The target is the photosynthetic apparatus regulatory protein RegA from Fundidesulfovibrio, and the binder is a nanobody; residues are numbered sequentially along each chain.

Target sequence: MQQEPIELLVVDDETPVRLSLAAYLEDEGFRVRTAESAEQAISSATEHPPVLAVVDLRLPGMDGASLILELAKRLPGMKFLIHTGSTKFSLSDDLKSAGLDDSQVFFKPVLDMGDMAAKILQLVQGPTR

Starting nanobody: QVQLVETGGGSVQAGDSLTLSCAASERIDSIDSLGWYRQVPGKEREPVAALYVRTGITNYADSVEGRFTISRDNAKNTMYLRMSSLKPEDTAVYYCAAGEILRRGRSRIYWGQGTQVTVSS

In silico complex, binder last:
Amino acid sequence: MQQEPIELLVVDDETPVRLSLAAYLEDEGFRVRTAESAEQAISSATEHPPVLAVVDLRLPGMDGASLILELAKRLPGMKFLIHTGSTKFSLSDDLKSAGLDDSQVFFKPVLDMGDMAAKILQLVQGPTR
Amino acid sequence: QVQLVETGGGSVQAGDSLTLSCAASERIDSIDSLGWYRQVPGKEREPVAALYVRTGITNYADSVEGRFTISRDNAKNTMYLRMSSLKPEDTAVYYCAAGEILRRGRSRIYWGQGTQVTVSS
């Protein structure tokens, strides 16, 4: 039996951060695409829907919170993690209504990358034994 | 097991610079990531800076980017946080940390005991 890799989209406008995170997630066995803007992320996700997107809140143009809400509307069932450098951030009611909770928020810089990978697996595959 | 000890904290004025040091009991080049966190009383620790050992890539919280620099000296088994243009909101206990990625969504974090930084206006 052959299993397709879980397909992820990483959205971050800071190239070193975006590429470093993508490389780590690929090492964990994920298939990762990247986008450097919300517009690029929407185009990519609409053409080939990923299972989950890791989204930076600070993006040029449309911000990451608006991107999440737009993608959740267009692609029901898509999952999200927030990857933000803003330590003052808290989830809005709109994001909570879209299904996000505090455990899906990762503050930059992430030291515990294993925790991120574990959360992705939980959201995509459900609770593990 | 890695033990971490912070030094270099103290009281300074807004606009000053300060460098924190973190000495490790074991080689830091065998660790996947190095970092600094800070905590204001009554709040959770928040990340400040990280250095990913294999790639040398650094990453910073938005509130400190451009002002703080994380670095290391493998020969001294020490990492540093150089803080410039300090603001009163930088007042916190600063913790150094080291992360080991054990794969399959597992990791281990080692924490220092913390050092106080106080910035007066």
């Amino acid at each position: 039996m052959q299993q397709e890799p879980i397909e992820l989209l990483v959205v971050d406008d800071e190239t070193p951060v975006r590429l470093s995170l993508a490389a780590y997630l690929e090492d964990e066995g994920f298939r990762v695409r990247t986008a450097e803007s919300a517009e690029q992320a929407i185009s990519s996700a609409t053409e080939h829907p990923p299972v989950l997107a890791v989204v930076d809140l600070r993006l040029p143009g449309m911000d990451g919170a608006s991107l999440i809400l737009e993608l959740a509307k267009r692609l029901p069932g898509m999952k999200f993690l927030i990857h933000t450098g803003s330590t003052k951030f808290s989830l809005s009611d709109d994001l909570k209504s879209a299904g996000l909770d505090d455990s899906q928020v990762f503050f930059k810089p992430v030291l515990d990358m294993g925790d991120m990978a574990a959360k992705i697996l939980q959201l995509v595959q459900g609770p593990t034994r | 097991q890695v033990q971490l000890v912070e030094t270099g904290g103290g009281s300074v004025q807004a606009g000053d610079s300060l460098t924190l040091s973190c000495a490790a009991s074991e080689r830091i080049d065998s660790i996947d990531s190095l970092g600094w966190y800070r905590q204001v009383p009554g709040k959770e620790r928040e990340p400040v800076a990280a250095l990913y050992v294999r790639t040398g890539i650094t990453n910073y919280a938005d509130s400190v980017e451009g002002r703080f620099t994380i670095s290391r000296d493998n020969a001294k088994n020490t990492m540093y946080l150089r803080m410039s243009s300090l603001k009163p909101e930088d007042t916190a206990v600063y913790y150094c940390a080291a992360g080991e990625i054990l794969r399959r969504g597992r990791s281990r974090i080692y924490w220092g005991q913390g050092t106080q930084v106080t910035v007066s206006s």

Every structure and every binding effect described here was computed, and none was measured in a lab.

The first mutant carried p.Ile109Leu, in CDR3. The binding call for this edit against the target was no change, so the starting design stayed the running best. Ile109 had packed against the target's Leu111 and Asp112. In the modelled complex, Leu109 made only slight contact with Leu111, while the binder's Ala50 picked up some packing on that same residue. Isoleucine and leucine are equally large and equally greasy, which probably explains why the swap mattered so little.

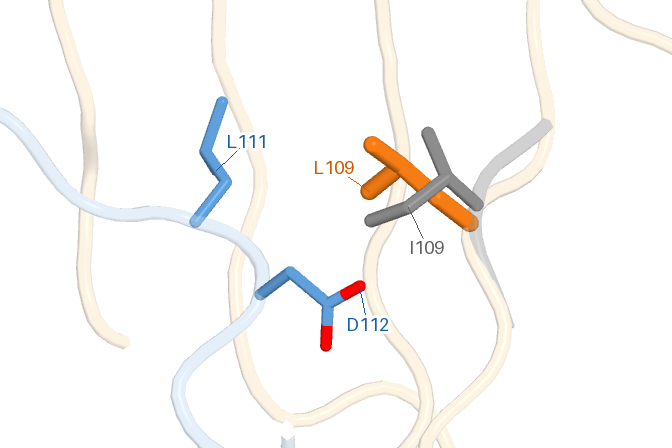
Close-up of p.Ile109Leu beside target residues Leu111 and Asp112, with the old side chain in gray, the new one in orange and the target in blue. Only one of the repeated predictions is pictured each time, with dashes for its possible hydrogen bonds; the description keeps to bonds found in a majority of the models.

The next mutant combined three CDR3 edits: p.Ala98Tyr, p.Arg104Tyr and p.Ser107Lys. Per the model, the trio probably lowered affinity for the target, and it was dropped. Before the change, Ala98 lightly touched the target's Leu111, the backbone of Arg104 hydrogen-bonded to Glu28, and Ser107 hydrogen-bonded to Asp112. The model could not place the new side chains reliably, so their contacts are unknown. Two small residues had become large ones, and crowding is a plausible cause, but nothing here separates the three edits.

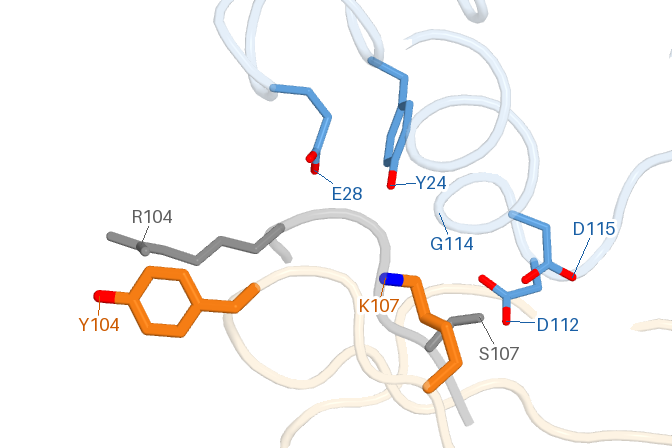
Close-up of p.Ser107Lys and p.Arg104Tyr near target residues Tyr24, Glu28, Asp112, Gly114 and Asp115.

Another triple mutant brought together p.Ala50Leu in CDR2 with p.Ala97Asp and p.Gly105Tyr in CDR3. Carrying these edits, the binder formed an interaction predicted to be far weaker than that of the running best, which was kept. Ala50 had packed on the target's Pro109, Ala97 had brushed Leu111, and Gly105 had sat lightly against Glu28, Gly114, Asp115, Ala117 and Ala118. No trustworthy pose emerged for the replacements. A charged aspartate near greasy Leu111 looks unfavorable, as does added bulk at the other two sites, yet the loss can't be pinned on any one edit.

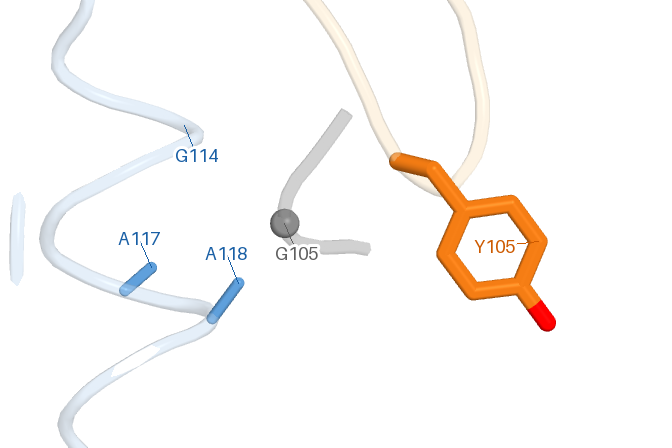
Close-up of p.Gly105Tyr, laid onto the earlier design's pose, with target residues Gly114, Ala117 and Ala118.

Two more CDR3 edits followed as a pair, p.Ile101Val and p.Arg106Pro. The binding call for the pair against the target was a loss, and neither was carried forward. Ile101 had packed on the target's Tyr24, and Arg106 had skimmed Gly114. The mutant's own contacts could not be modelled with confidence. Valine is smaller than isoleucine and so has less surface to offer Tyr24, which may have contributed; proline's effect on the loop can't be judged separately.

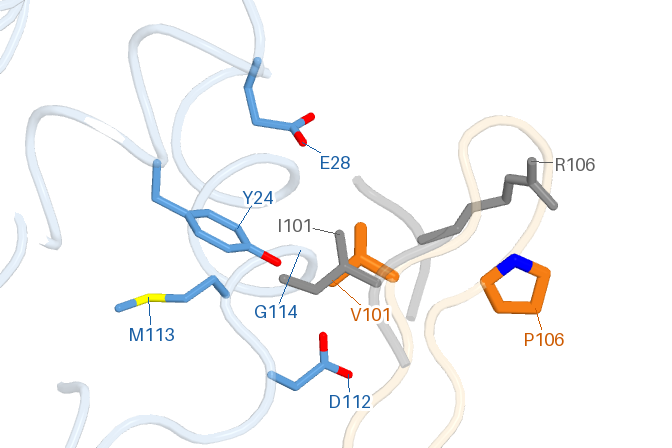
Close-up of p.Ile101Val and p.Arg106Pro among target residues Tyr24, Glu28, Asp112, Met113 and Gly114.

Position 105 in CDR3 came up again, this time alone, as p.Gly105Glu. Per the model, this edit probably lowered affinity for the target, and glycine was retained. Gly105 lay close to Glu28, Gly114, Asp115, Ala117 and Ala118 of the target, making light contact with each. The position of Glu105 was uncertain, but its charge was not: a negative side chain had been added near two negative target residues, Glu28 and Asp115. Repulsion is a reasonable inference.

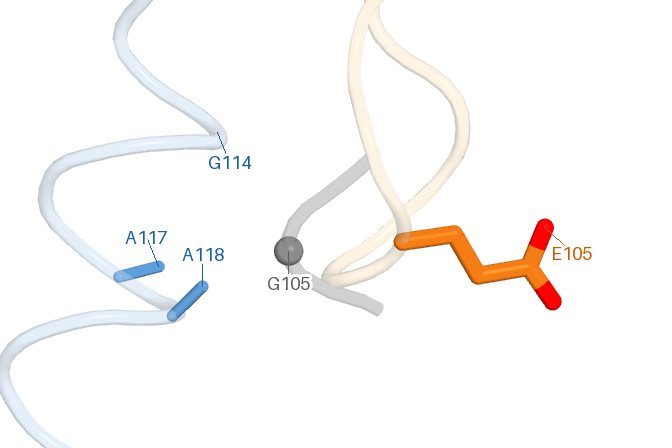
Close-up of p.Gly105Glu near target residues Gly114, Ala117 and Ala118.

In CDR2, the edit was p.Asn59Arg. Carrying it, the binder formed an interaction predicted to be far weaker than that of the running best, which therefore stood. Asn59 had packed on the target's Val17 and Pro109, two nonpolar residues. Where Arg59 would settle was unclear. A long, charged side chain is a poor match for nonpolar neighbors, and that mismatch may account for the large predicted loss.

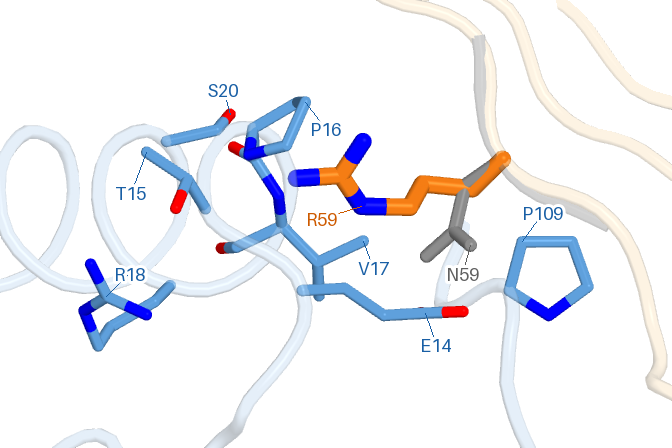
Close-up of p.Asn59Arg, laid onto the earlier design's pose, with target residues Glu14, Thr15, Pro16, Val17, Arg18, Ser20 and Pro109.

Then came p.Gly105Trp, back at the CDR3 position that faces Ala117 and Ala118. The binding call for this edit against the target was a loss, and Gly105 stayed. The starting glycine had only light contacts there, with Glu28, Gly114 and Asp115 also close by. The model gave no dependable arrangement for the tryptophan. Since this is the largest natural side chain and it carries no charge, size is the likelier problem here.

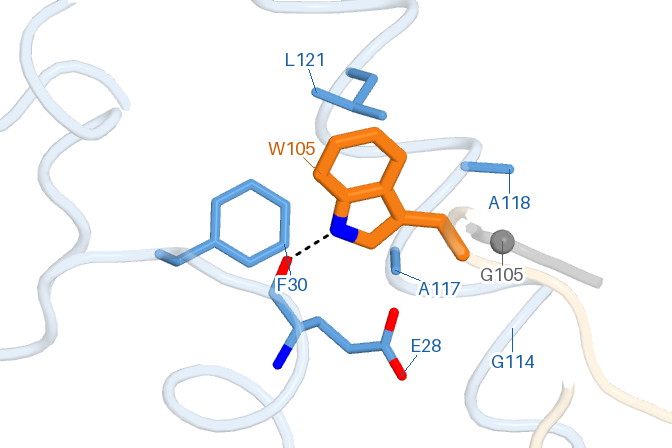
Close-up of p.Gly105Trp with target residues Glu28, Phe30, Gly114, Ala117, Ala118 and Leu121.

The next CDR3 mutant carried p.Ile101Tyr. Per the model, this edit probably boosted affinity for the target, and the mutant became the running best. Ile101 had packed on the target's Tyr24 alone. Tyr101 kept that contact and added packing on Met113. The larger aromatic side chain seems to cover more of the target surface, a plausible source of the gain.

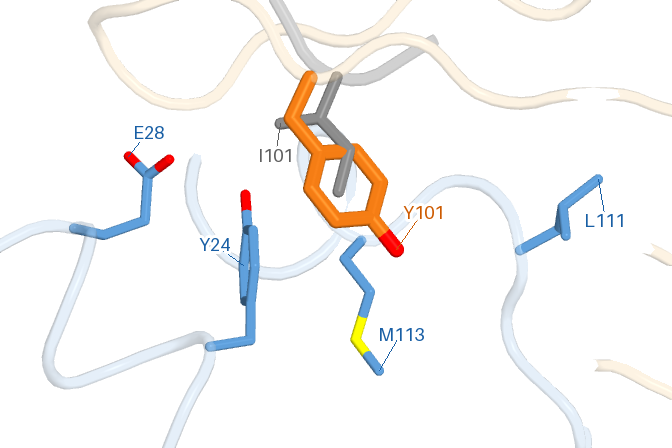
Close-up of p.Ile101Tyr beside target residues Tyr24, Glu28, Leu111 and Met113.

On that new background, p.Ser107Arg was tried in CDR3. Carrying it, the binder formed an interaction predicted to be weaker than that of the running best, so Ser107 remained. In this background the serine had only light contacts, with Asp112, Met113, Gly114 and Asp115. Arg107 looked far busier: it formed a salt bridge with the target's Glu28, hydrogen-bonded to Tyr24, and packed on Tyr24 and Asp112. But the binder's Tyr101 lost its packing on Tyr24 and Met113, and Ser33 lost its packing on Leu111. The new charge pairing apparently did not repay what was displaced.

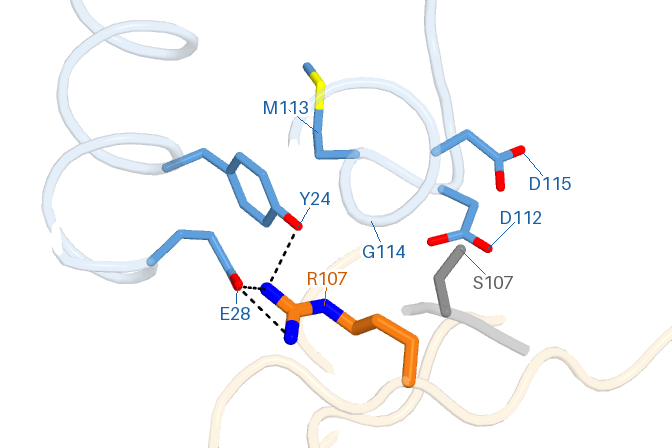
Close-up of p.Ser107Arg among target residues Tyr24, Glu28, Asp112, Met113, Gly114 and Asp115.

A much smaller change at position 105 was p.Gly105Ala. The binding call for this edit against the target was a gain, and alanine was carried forward. The backbone hydrogen bond from residue 105 to the target's Glu28 was present before and after. What the edit added was packing on Ala117 and Ala118. Nearby, the backbone of Arg104 also hydrogen-bonded to Glu28, and the side chain of Ser107 to the backbone of Gly114. A single methyl group seems to suit the space beside those two alanines.

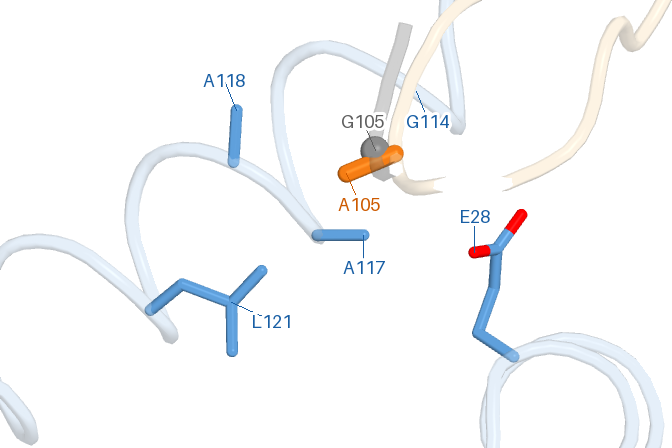
Close-up of p.Gly105Ala with target residues Glu28, Gly114, Ala117, Ala118 and Leu121.

Attention moved to CDR2 with p.Tyr52Gly. Per the model, this edit probably lowered affinity for the target by a large margin, and Tyr52 was kept. The tyrosine side chain hydrogen-bonded to the backbone of the target's Val110 and packed on Met113. The mutant's pose was unreliable, but glycine has no side chain with which to make either contact. Losing both would fit the size of the drop.

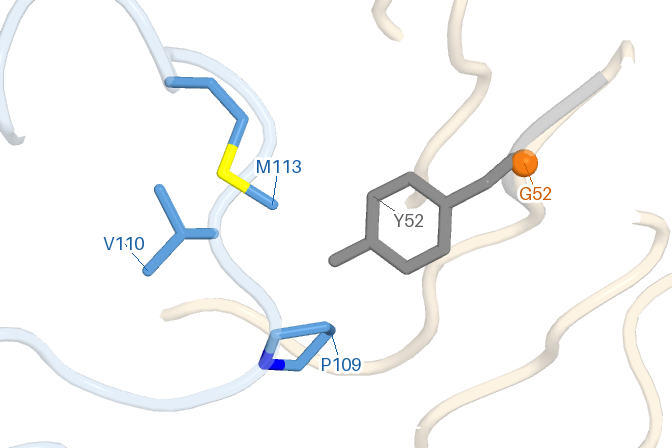
Close-up of p.Tyr52Gly, laid onto the earlier design's pose, with target residues Pro109, Val110 and Met113.

The same tyrosine was changed again in a double mutant, p.Tyr52Asn with p.Arg104Lys in CDR3. Carrying both, the binder formed an interaction predicted to be far weaker than that of the running best, which was left as it was. Tyr52 still held Val110 and Met113, while Arg104 contacted Glu28 through its backbone. No confident contacts could be assigned to the new residues. Asparagine is polar but much smaller than tyrosine and lacks its ring, so it may not replace the packing on Met113. The lysine's share of the loss is unknown.

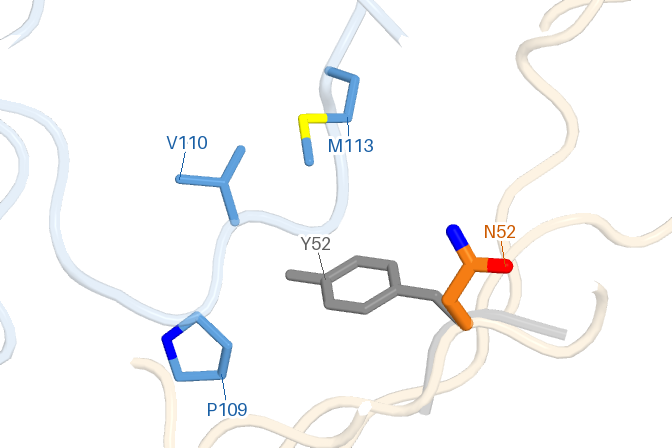
Close-up of p.Tyr52Asn, laid onto the earlier design's pose, with target residues Pro109, Val110 and Met113.

A further pair joined p.Ile57Val in CDR2 to p.Gly99Ala in CDR3. The binding call for the pair against the target was a large gain, and both edits entered the running best. Ile57 had packed on the target's Pro16; Val57 packed on Pro16 and Ser20. Gly99 had made no lasting contact, whereas Ala99 packed on Leu111. Tyr101 also gained a hydrogen bond to the backbone of Leu111, while Ile109 stopped packing on that residue. Small nonpolar side chains appear to fit both places, though the pair was never split to show which mattered more.

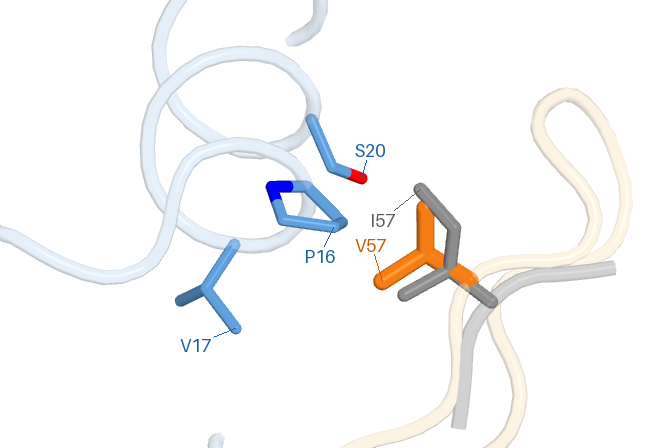
Close-up of p.Ile57Val beside target residues Pro16, Val17 and Ser20.

Next, p.Ser33Ala in CDR1, p.Gly56Asp in CDR2 and p.Ile109Leu in CDR3 were made together. Per the model, the trio probably boosted affinity for the target, and all three were carried forward. The contacts don't explain why. Ser33 had hydrogen-bonded to the backbone of the target's Leu111, and Ala33 only grazed that residue. Neither Gly56 nor Asp56 held a steady contact. Residue 109 packed on Asp112 as isoleucine and as leucine alike. The leucine swap had made no difference alone in the starting design, but that doesn't settle its role here.

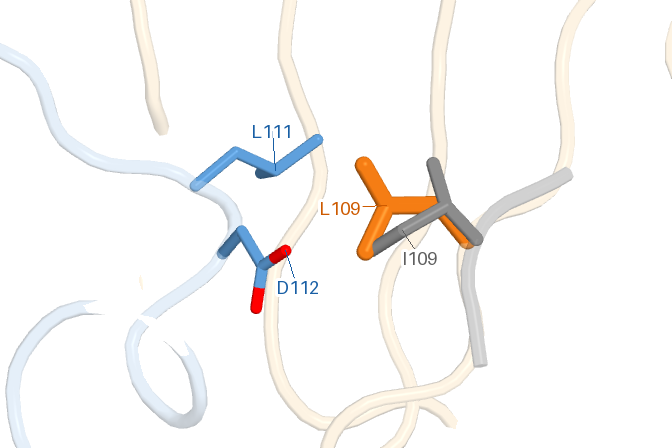
Close-up of p.Ile109Leu beside target residues Leu111 and Asp112.

Another double mutant paired p.Arg54Ile in CDR2 with p.Tyr101Ile in CDR3. Carrying both, the binder formed an interaction predicted to be far weaker than that of the running best, and they were set aside. Arg54 had formed a salt bridge with the target's Asp27 and a hydrogen bond to the backbone of Ala23. Tyr101 had packed on Tyr24 and Met113 and hydrogen-bonded to the backbone of Leu111. The isoleucines could not be placed reliably, but isoleucine can offer neither a charge nor a side-chain hydrogen bond. How the loss divides between the two positions is open.

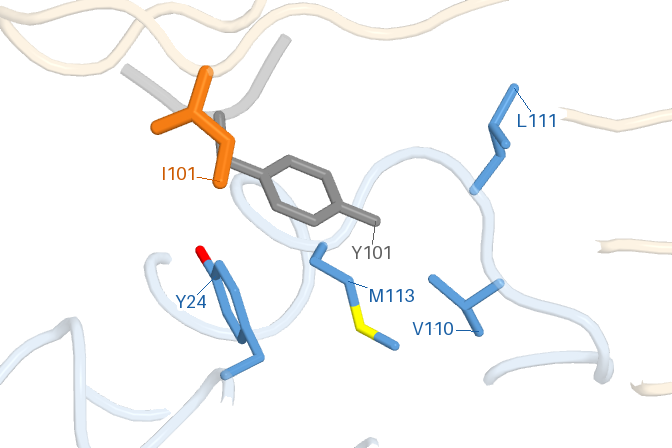
Close-up of p.Tyr101Ile, laid onto the earlier design's pose, with target residues Tyr24, Val110, Leu111 and Met113.

Two phenylalanines were then introduced into CDR3, as p.Ala97Phe and p.Ser107Phe. The binding call for the pair against the target was a large loss, and the running best was unchanged. Ala97 had barely met the target's Leu111, while Ser107 had hydrogen-bonded to Asp112 and to the backbone of Gly114. The new rings had no dependable pose. Phenylalanine is bulky and cannot make serine's side-chain hydrogen bonds, which may be part of the story, but the two edits were not tested apart.

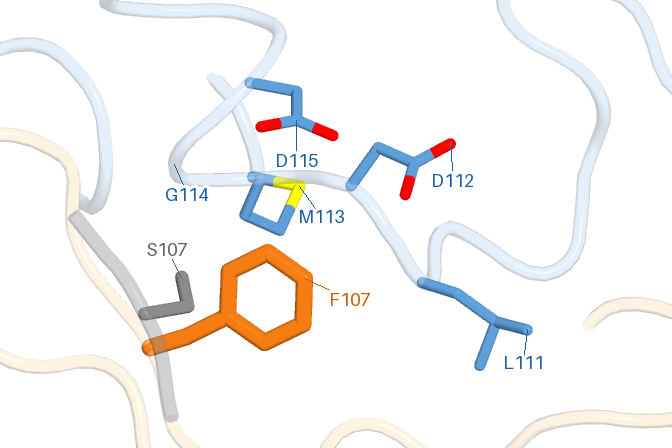
Close-up of p.Ser107Phe among target residues Leu111, Asp112, Met113, Gly114 and Asp115.

The overall best was therefore the mutant that had gained p.Ser33Ala, p.Gly56Asp and p.Ile109Leu, on top of p.Ile101Tyr, p.Gly105Ala, p.Ile57Val and p.Gly99Ala. Its predicted binding was far better than that of the starting design.

Final nanobody: QVQLVETGGGSVQAGDSLTLSCAASERIDSIDALGWYRQVPGKEREPVAALYVRTDVTNYADSVEGRFTISRDNAKNTMYLRMSSLKPEDTAVYYCAAAEYLRRARSRLYWGQGTQVTVSS

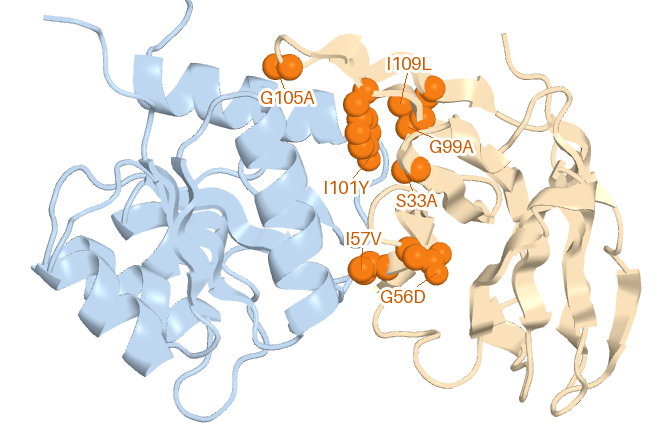
The whole final complex, with the target in pale blue, the binder in pale orange and the side chains that differ from the start as orange spheres.

For this target, the predictions favor a binder that keeps a few well-placed polar contacts and fits small or aromatic side chains closely around them. Tyr52 is the clearest anchor, reaching the backbone of Val110 and packing on Met113; both replacements came with large predicted losses. Position 101 favors tyrosine over isoleucine, for its reach across Tyr24 and Met113. Position 105 wants to stay small: alanine beat glycine, while glutamate and tryptophan each did worse. Position 59 favors asparagine over arginine beside Val17 and Pro109.

Serine is the best choice tried at 107. Arginine lost ground there even with a new salt bridge, a reminder that an added contact is worth little if it disturbs its neighbors. Valine at 57 and alanine at 99 look favorable as a pair, and isoleucine and leucine seem interchangeable at 109, at least in the starting design. Arg54, facing Asp27, is probably worth keeping, though it was tested only alongside a change at 101. In the framework, Asp62 pairs with the target's Arg58 and Glu46 hydrogen-bonds to Thr87; neither was varied, so their importance is only inferred. What the predictions advise against is bulk at 105, negative charge near Glu28 and Asp115, and long charged side chains against the nonpolar patch at Val17 and Pro109.